A tyrosine in one of the target's loops, next to a glutamate, offers a binder both an aromatic ring to lean on and polar groups for hydrogen bonds. The target is a DUF2911 domain-containing protein from Rhizobacter sp. OV335, possibly a single domain of it, and the binder is a nanobody. Every structure and binding outcome here is computed, not measured.

Target sequence: MVGDVRGKQVQYKLESTRVLAGKFVELHMVDVQVPPRYEARVFIGADKTGKIFAHWLDSFGPEYSVPHGEGSVTSNQIEVRIPYPGGAFRDTFVFLPSSQEWTLTIDAEKAAGEWQHFAAYRLSRP

Starting nanobody: EVQLVESGGGLVEAGGSLRLSCVASGLTFSDYIMAWFRQVPGQEREFVSHISWGGSNTYYADSVKGRFTISRDNAKNAMYLQMNELKPDDTAVYYCAAGRNVRDPDFYEDDAYFWGQGTQVTVSS

In silico complex, binder last:
Amino acid sequence: MVGDVRGKQVQYKLESTRVLAGKFVELHMVDVQVPPRYEARVFIGADKTGKIFAHWLDSFGPEYSVPHGEGSVTSNQIEVRIPYPGGAFRDTFVFLPSSQEWTLTIDAEKAAGEWQHFAAYRLSRP
Amino acid sequence: EVQLVESGGGLVEAGGSLRLSCVASGLTFSDYIMAWFRQVPGQEREFVSHISWGGSNTYYADSVKGRFTISRDNAKNAMYLQMNELKPDDTAVYYCAAGRNVRDPDFYEDDAYFWGQGTQVTVSS
């Protein structure tokens, strides 16, 4: 998993696992530095209608790991909105059939309907 | 209209202490991550410290860690910076900022939505 956070290059080790009786996929991201500067465990599940629920837990701390997000799936895209205090984040996962890779784009809400780039990643198999 | 007003700056001898205050109005204070930055004229603003919405998580630049303490009082719409063991290199205009930073322990200038006008801190040798 390679990309940027606000233009700074980052690399994470990424693992994807079905957990909690298969109700969620867990994405485990760990910065490759020793010691890691960032770690996240992201839990993504869907209800029977296909509505997406996401929980982003990270090493920034429990106070910054709430609330959960909600979203939807279209074609090759999962989009999740997490309404943090002070402004929402939008996480967009896109599957690219040509490369068989995922991308993750994270945008921060600057004002209602106005989004600013926060991060972008290419999710490659090792 | 959002306003952030810093106070508590002044002249102090090296090794001394100061306490800066930032009082906010025109926003829901508890919704924001609060930060201190500082700037020497002709240089870029430098991150000093930030504090989470509820005050339970604090972060410091390496140059001030162990000497400065950030705090906030959401009931008073106020944030504070206790500066101990001051050095001449701490001389700068100190700015209060309100913004957000999730998913990244670093708080950059572009994460701030609102800024104060600054308070001068001068540390004499």

Numbering is sequential along each chain, with no antibody scheme. At the start, the nanobody's CDR2 covers that tyrosine, Y64, and the target's neighboring F60 and E63. CDR3 reaches the target's aromatic Y84 and F89 and basic R6 and R37. Each mutant is compared with the reference, the best design so far.

What does Y113->F do in CDR3? The tyrosine only grazes the target's G86, E109 and K110. The mutant ranks about the same and is not kept. Phenylalanine rests against K110, and the missing hydroxyl seems to matter little.

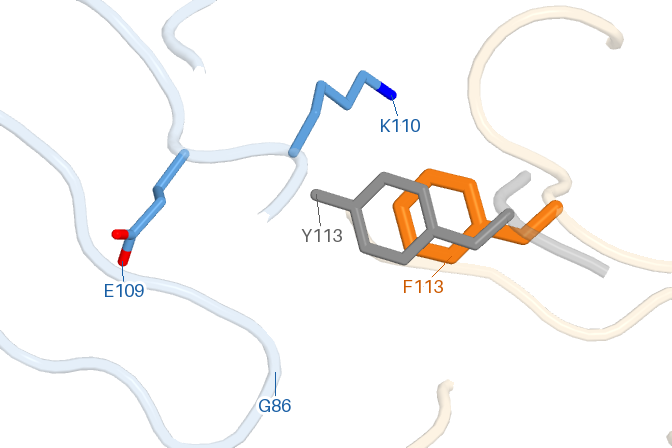
Y113->F near the target's G86, E109 and K110, with the old side chain gray, the new one orange and target residues blue. The close-ups each come from a single predicted structure, whose polar contacts are dashed; the text counts only contacts that most of the models share.

How does Y59->E fare in CDR2? The tyrosine lies against the target's F60 and hydrogen-bonds to its backbone. The substitution is predicted to be harmless, and the reference stays. Glutamate finds no lasting partner, which suggests that the tyrosine's contacts are dispensable.

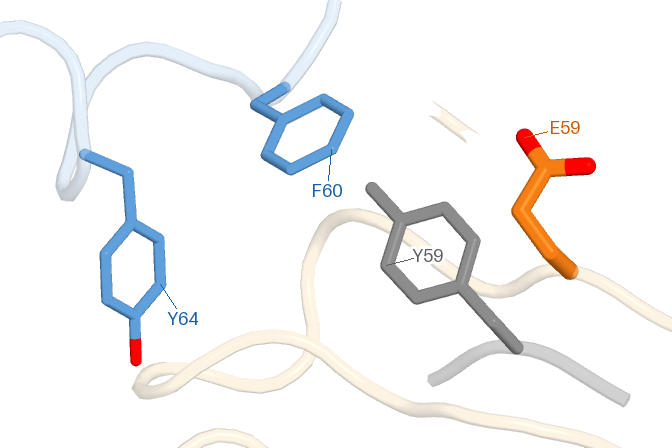
Y59->E with the target's F60 and Y64.

What follows from V102->I in CDR3? The valine sits against the target's Y84 and F89. Predicted affinity holds about level, so valine remains. Isoleucine meets the same rings, while the binder's H50 loses touch with the target's F60.

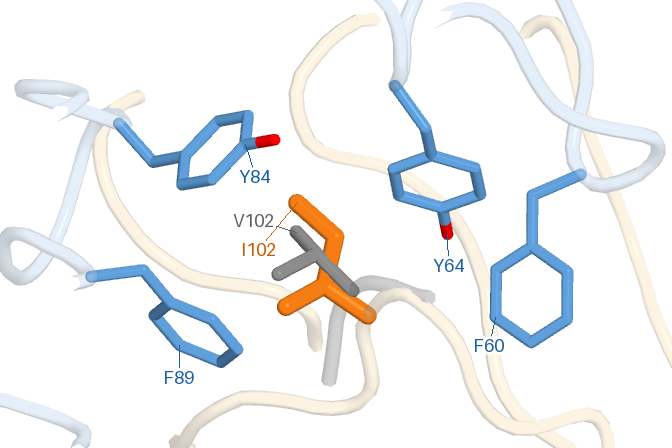
V102->I among the target's F60, Y64, Y84 and F89.

And V102->A? This shortens the same valine beside the target's Y84 and F89. The ranking is similar, and the reference stands. The mutant cannot be placed reliably on the target, however, so this is weak evidence that a small side chain suffices.

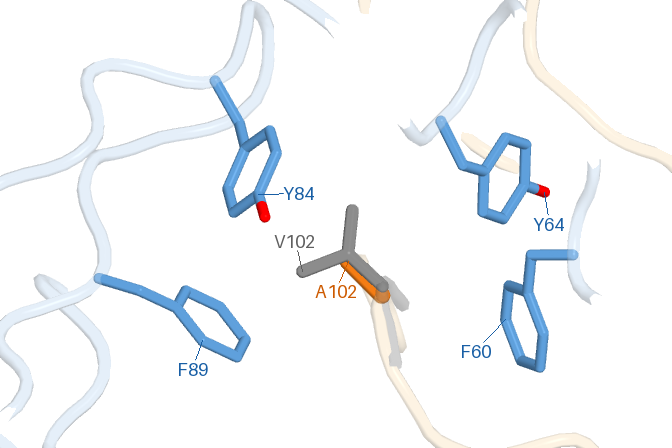
V102->A among the target's F60, Y64, Y84 and F89.

What happens with Y59->R? The tyrosine on the target's F60 now gives way to a positive charge. This ranks about level and is set aside. Arginine comes close to the target's like-charged R37, while the binder's R100 gains a hydrogen bond to the backbone of target G87. With either charge tolerated, position 59 appears permissive.

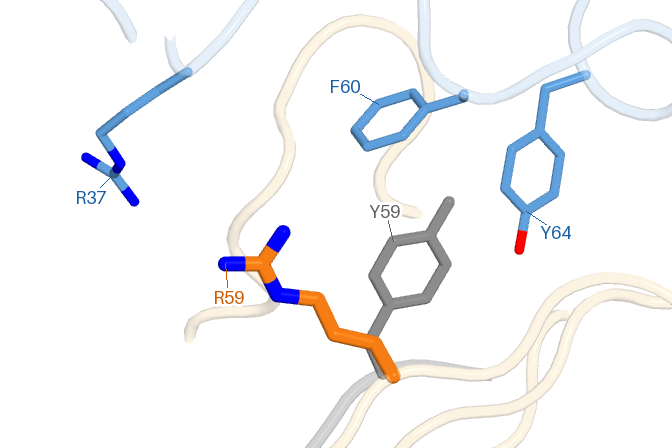
Y59->R with the target's R37, F60 and Y64.

How do N101->D, R103->T, D104->Y and D111->G act together in CDR3? N101 only brushes the target. R103 lies among the target's W56, Y84, F89 and F118, hydrogen-bonding to Y84 and pairing with D91, while D104 and D111 form salt bridges with the target's R6. The mutant ranks worse and is dropped. No dependable pose emerges. Removing these charge pairs is a plausible cause, but no single substitution can be blamed.

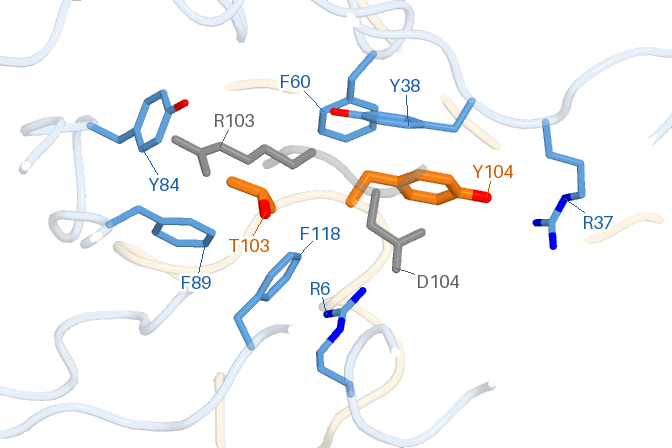
R103->T and D104->Y laid onto the earlier pose, near the target's R6, R37, F60, Y84, F89 and F118.

What comes of P105->E in CDR3? The proline presses on the target's F60. Predicted affinity increases, and this mutant becomes the reference. Glutamate hardly reaches F60, but the interface shifts around it. The binder's W53 and R100 gain hydrogen bonds to the target's E63 and Q116, respectively, and V102 meets the target's R6. The binder's I33 and H50 lose their packing, and S52 loses its backbone bond to target Y64. Removing a rigid proline may let the loop resettle, and an acid may suit the nearby target R37.

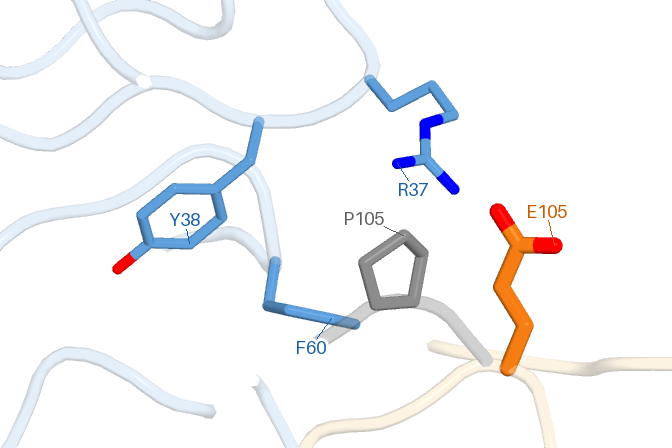
P105->E with the target's R37, Y38 and F60.

What is the effect of S52->D in CDR2? The serine hydrogen-bonds to the target's E63 and sits against Y64. The mutant ranks far worse and is discarded. Its pose is uncertain, but replacing a hydrogen-bond donor with a negative charge beside E63 probably causes repulsion.

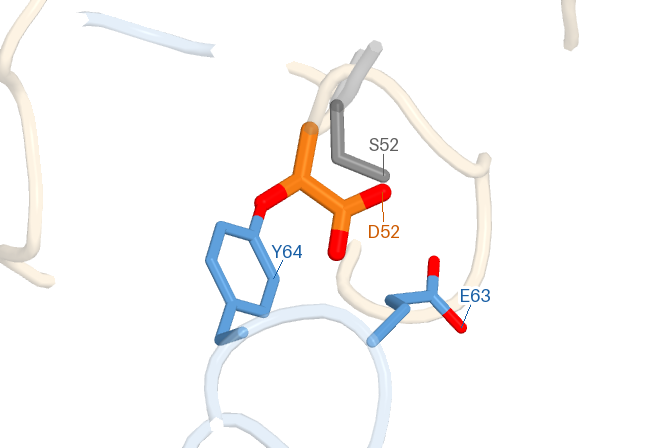
S52->D beside the target's E63 and Y64.

How does V102->I fare in the present reference? The valine now rests on the target's R6. The substitution is predicted to be helpful and is carried forward. Isoleucine makes only glancing contact with the target's R6 and Y64, which does not explain the gain. Its earlier neutral result suggests that its value depends on the surrounding loop.

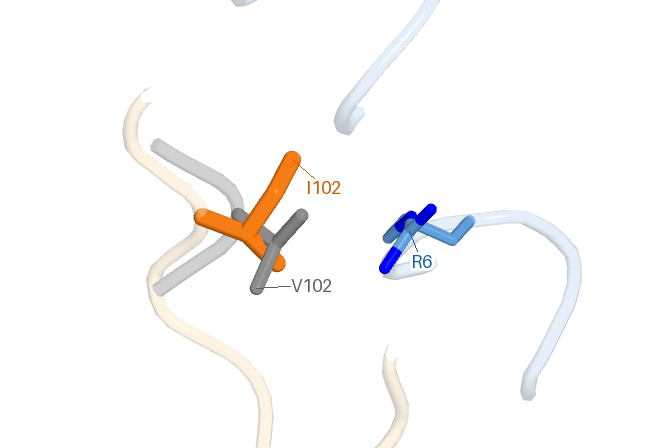
V102->I near the target's R6.

What do N101->G and R103->K bring to CDR3? N101 skims the target's G86, G87 and F89. R103 by now forms a salt bridge with the target's D58, hydrogen-bonds to the backbone of Y64 and lies against Y64 and Y84. The pair ranks better, and both are adopted. G101 bonds backbone to backbone with the target's G86. K103 retains the arginine's partners, adds packing on the target's F60 and F89, and hydrogen-bonds to Y84, though the binder's Y59 slips off F60. Glycine may allow a closer approach, and the slimmer lysine may fit better among the rings, but their contributions cannot be separated.

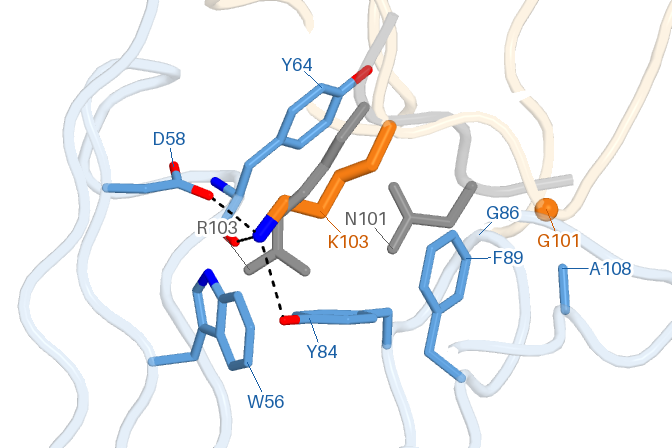
N101->G and R103->K with the target's W56, D58, Y64, Y84, G86 and F89.

What about S52->L? The serine still bonds to the target's E63 and touches Y64. Predicted affinity decreases sharply, so serine stays. The model gives no trustworthy pose. Leucine cannot make that hydrogen bond, and its bulk may not fit these surroundings.

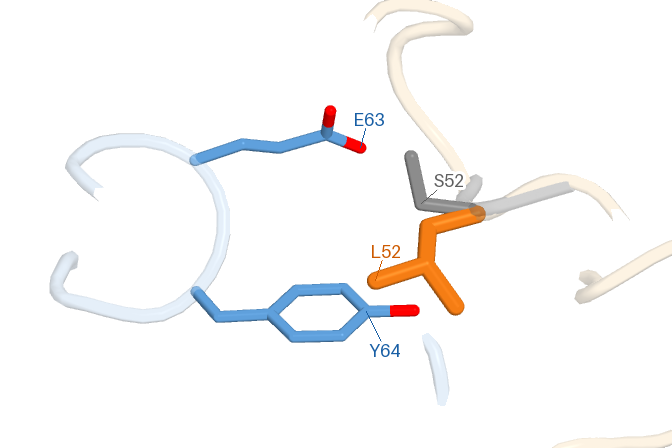
S52->L laid onto the earlier pose, beside the target's E63 and Y64.

What results from combining D31->G, I33->A, S52->L and Y113->G? In CDR1, D31 grazes the target's P85 and G86, and I33 its Y64 and G86. S52 holds the target's E63 and Y64 as before, and Y113 lies on its K110, bonding to that backbone. This mutant ranks better and takes over as the reference.

L52 settles against the target's F60 and Y64. The backbone of binder G54, G55 and S56 now hydrogen-bonds to Y64, while G54 and S56 give up their backbone bonds to E63. G31 remains marginal, and A33 and G113 have no stable contact. Since leucine alone is predicted to be harmful, its companions evidently matter. The smaller A33 may make room for it, though no mutant isolates that idea.

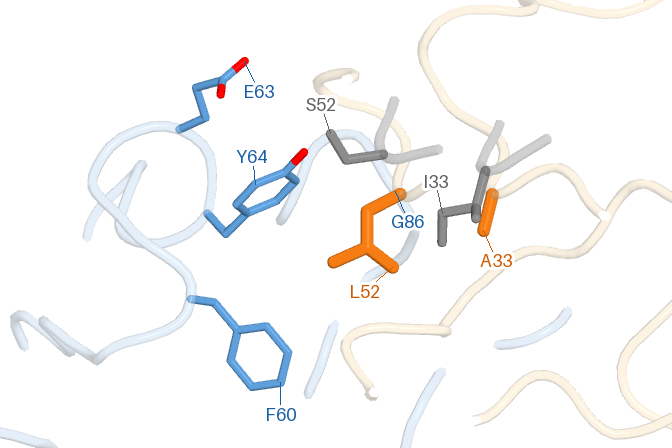
S52->L and I33->A with the target's F60, E63, Y64 and G86.

Where do G31->D, L52->V, G54->L and Y108->N lead? G31 lightly touches the target's P85 and G86, L52 lies on its F60 and Y64, the G54 backbone bonds to its Y64, and Y108 leans on its R6. The combination is predicted to be very harmful and is rejected. No reliable pose is found. Shortening residue 52 while enlarging residue 54 could upset the fit around Y64, but the other substitutions may contribute too.

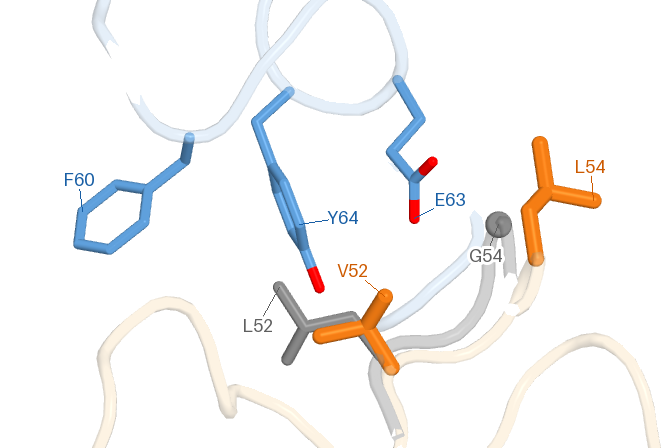
L52->V and G54->L near the target's F60, E63 and Y64.

How do R100->N and G101->N play out in CDR3? R100 hydrogen-bonds to the backbone of the target's P85 and, through its own backbone, to K110. G101 pairs with the backbone of target G86. The mutant ranks much worse, leaving the reference in place. Both asparagines do make hydrogen bonds, N100 with the target's G86 and K110, and N101 with its G87 and E109. Yet the binder's K103 loses its packing on target Y84 and F89, and W53 leaves G86. The new bonds may come at the cost of a better-seated loop.

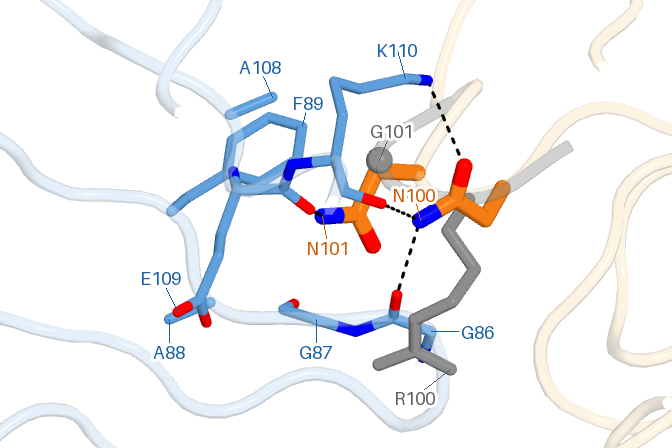
R100->N and G101->N with the target's G86, G87, F89, E109 and K110.

What does the binder's E109->V do? This CDR3 glutamate has no consistent contact with the target. Predicted affinity is essentially unchanged, and the substitution is not kept. Valine finds no partner either, as fits a position outside the interface.

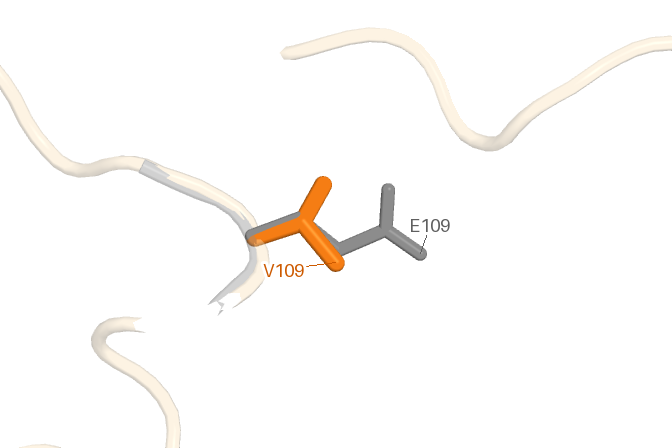
The binder's E109->V, with no target residue close enough to draw.

What is the joint effect of G54->N, Y59->S, R100->P and D104->E? G54 bonds to the target's Y64, Y59 brushes its F60, R100 holds its P85 and K110, and D104 touches its F118 and forms a salt bridge with its R6. Predicted affinity decreases steeply, and the mutant is dropped. Its placement is unreliable. Proline lacks both arginine's side-chain donors and a backbone NH, making it one suspect, though the cause is not isolated.

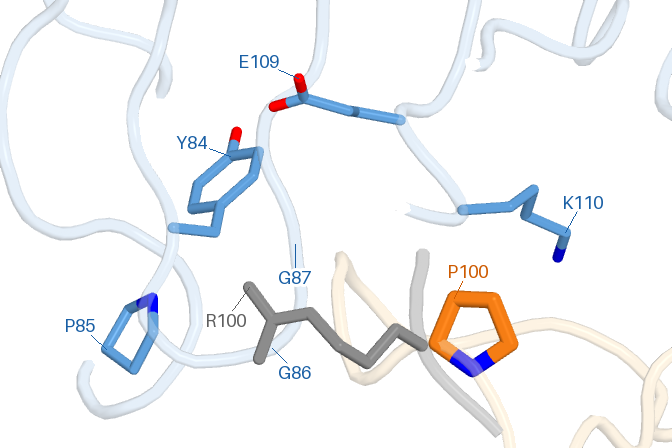
R100->P laid onto the earlier pose, near the target's Y84, P85, G86, G87, E109 and K110.

The best design overall carries D31->G, I33->A, S52->L, N101->G, V102->I, R103->K, P105->E and Y113->G. It ranks far better than the start, and its interface is predicted with confidence.

Final nanobody: EVQLVESGGGLVEAGGSLRLSCVASGLTFSGYAMAWFRQVPGQEREFVSHILWGGSNTYYADSVKGRFTISRDNAKNAMYLQMNELKPDDTAVYYCAAGRGIKDEDFYEDDAGFWGQGTQVTVSS

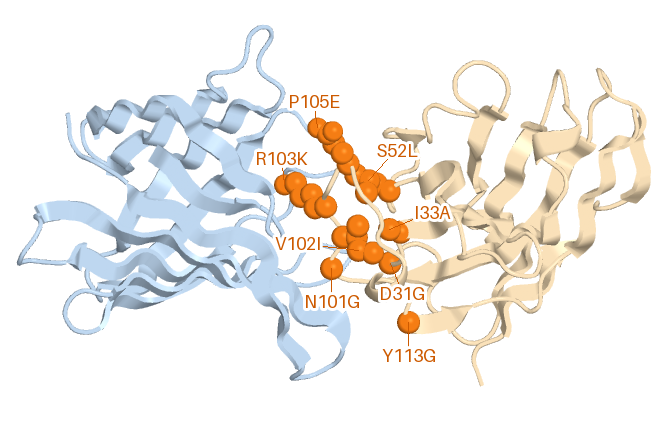
The final complex, with the target pale blue, the binder pale orange and side chains that differ from the start as orange spheres.

The predictions favor a binder that wraps the target's Y64 with CDR2: L52 and W53 supply hydrophobic packing, and residues 54 to 56 supply backbone hydrogen bonds. Leucine at 52 is favored only in company with the smaller residues at 31, 33 and 113, and serine is preferred without them. In CDR3, the models favor R100 and G101 along the target's P85 and G86, and a long, positive side chain such as K103 reaching its D58 among the aromatic rings. Acids complement the target's basic patch: D104 pairs with R6, E105 with R37, D106 with K8, and D111 with R6 and K110.

Binder positions 59 and 109 appear tolerant. The predictions argue against an acid at 52 beside the target's E63, and against asparagines at both 100 and 101. More tentatively, since these changes come only in groups, they discourage enlarging G54, placing proline at 100, or stripping the charges from 103, 104 and 111.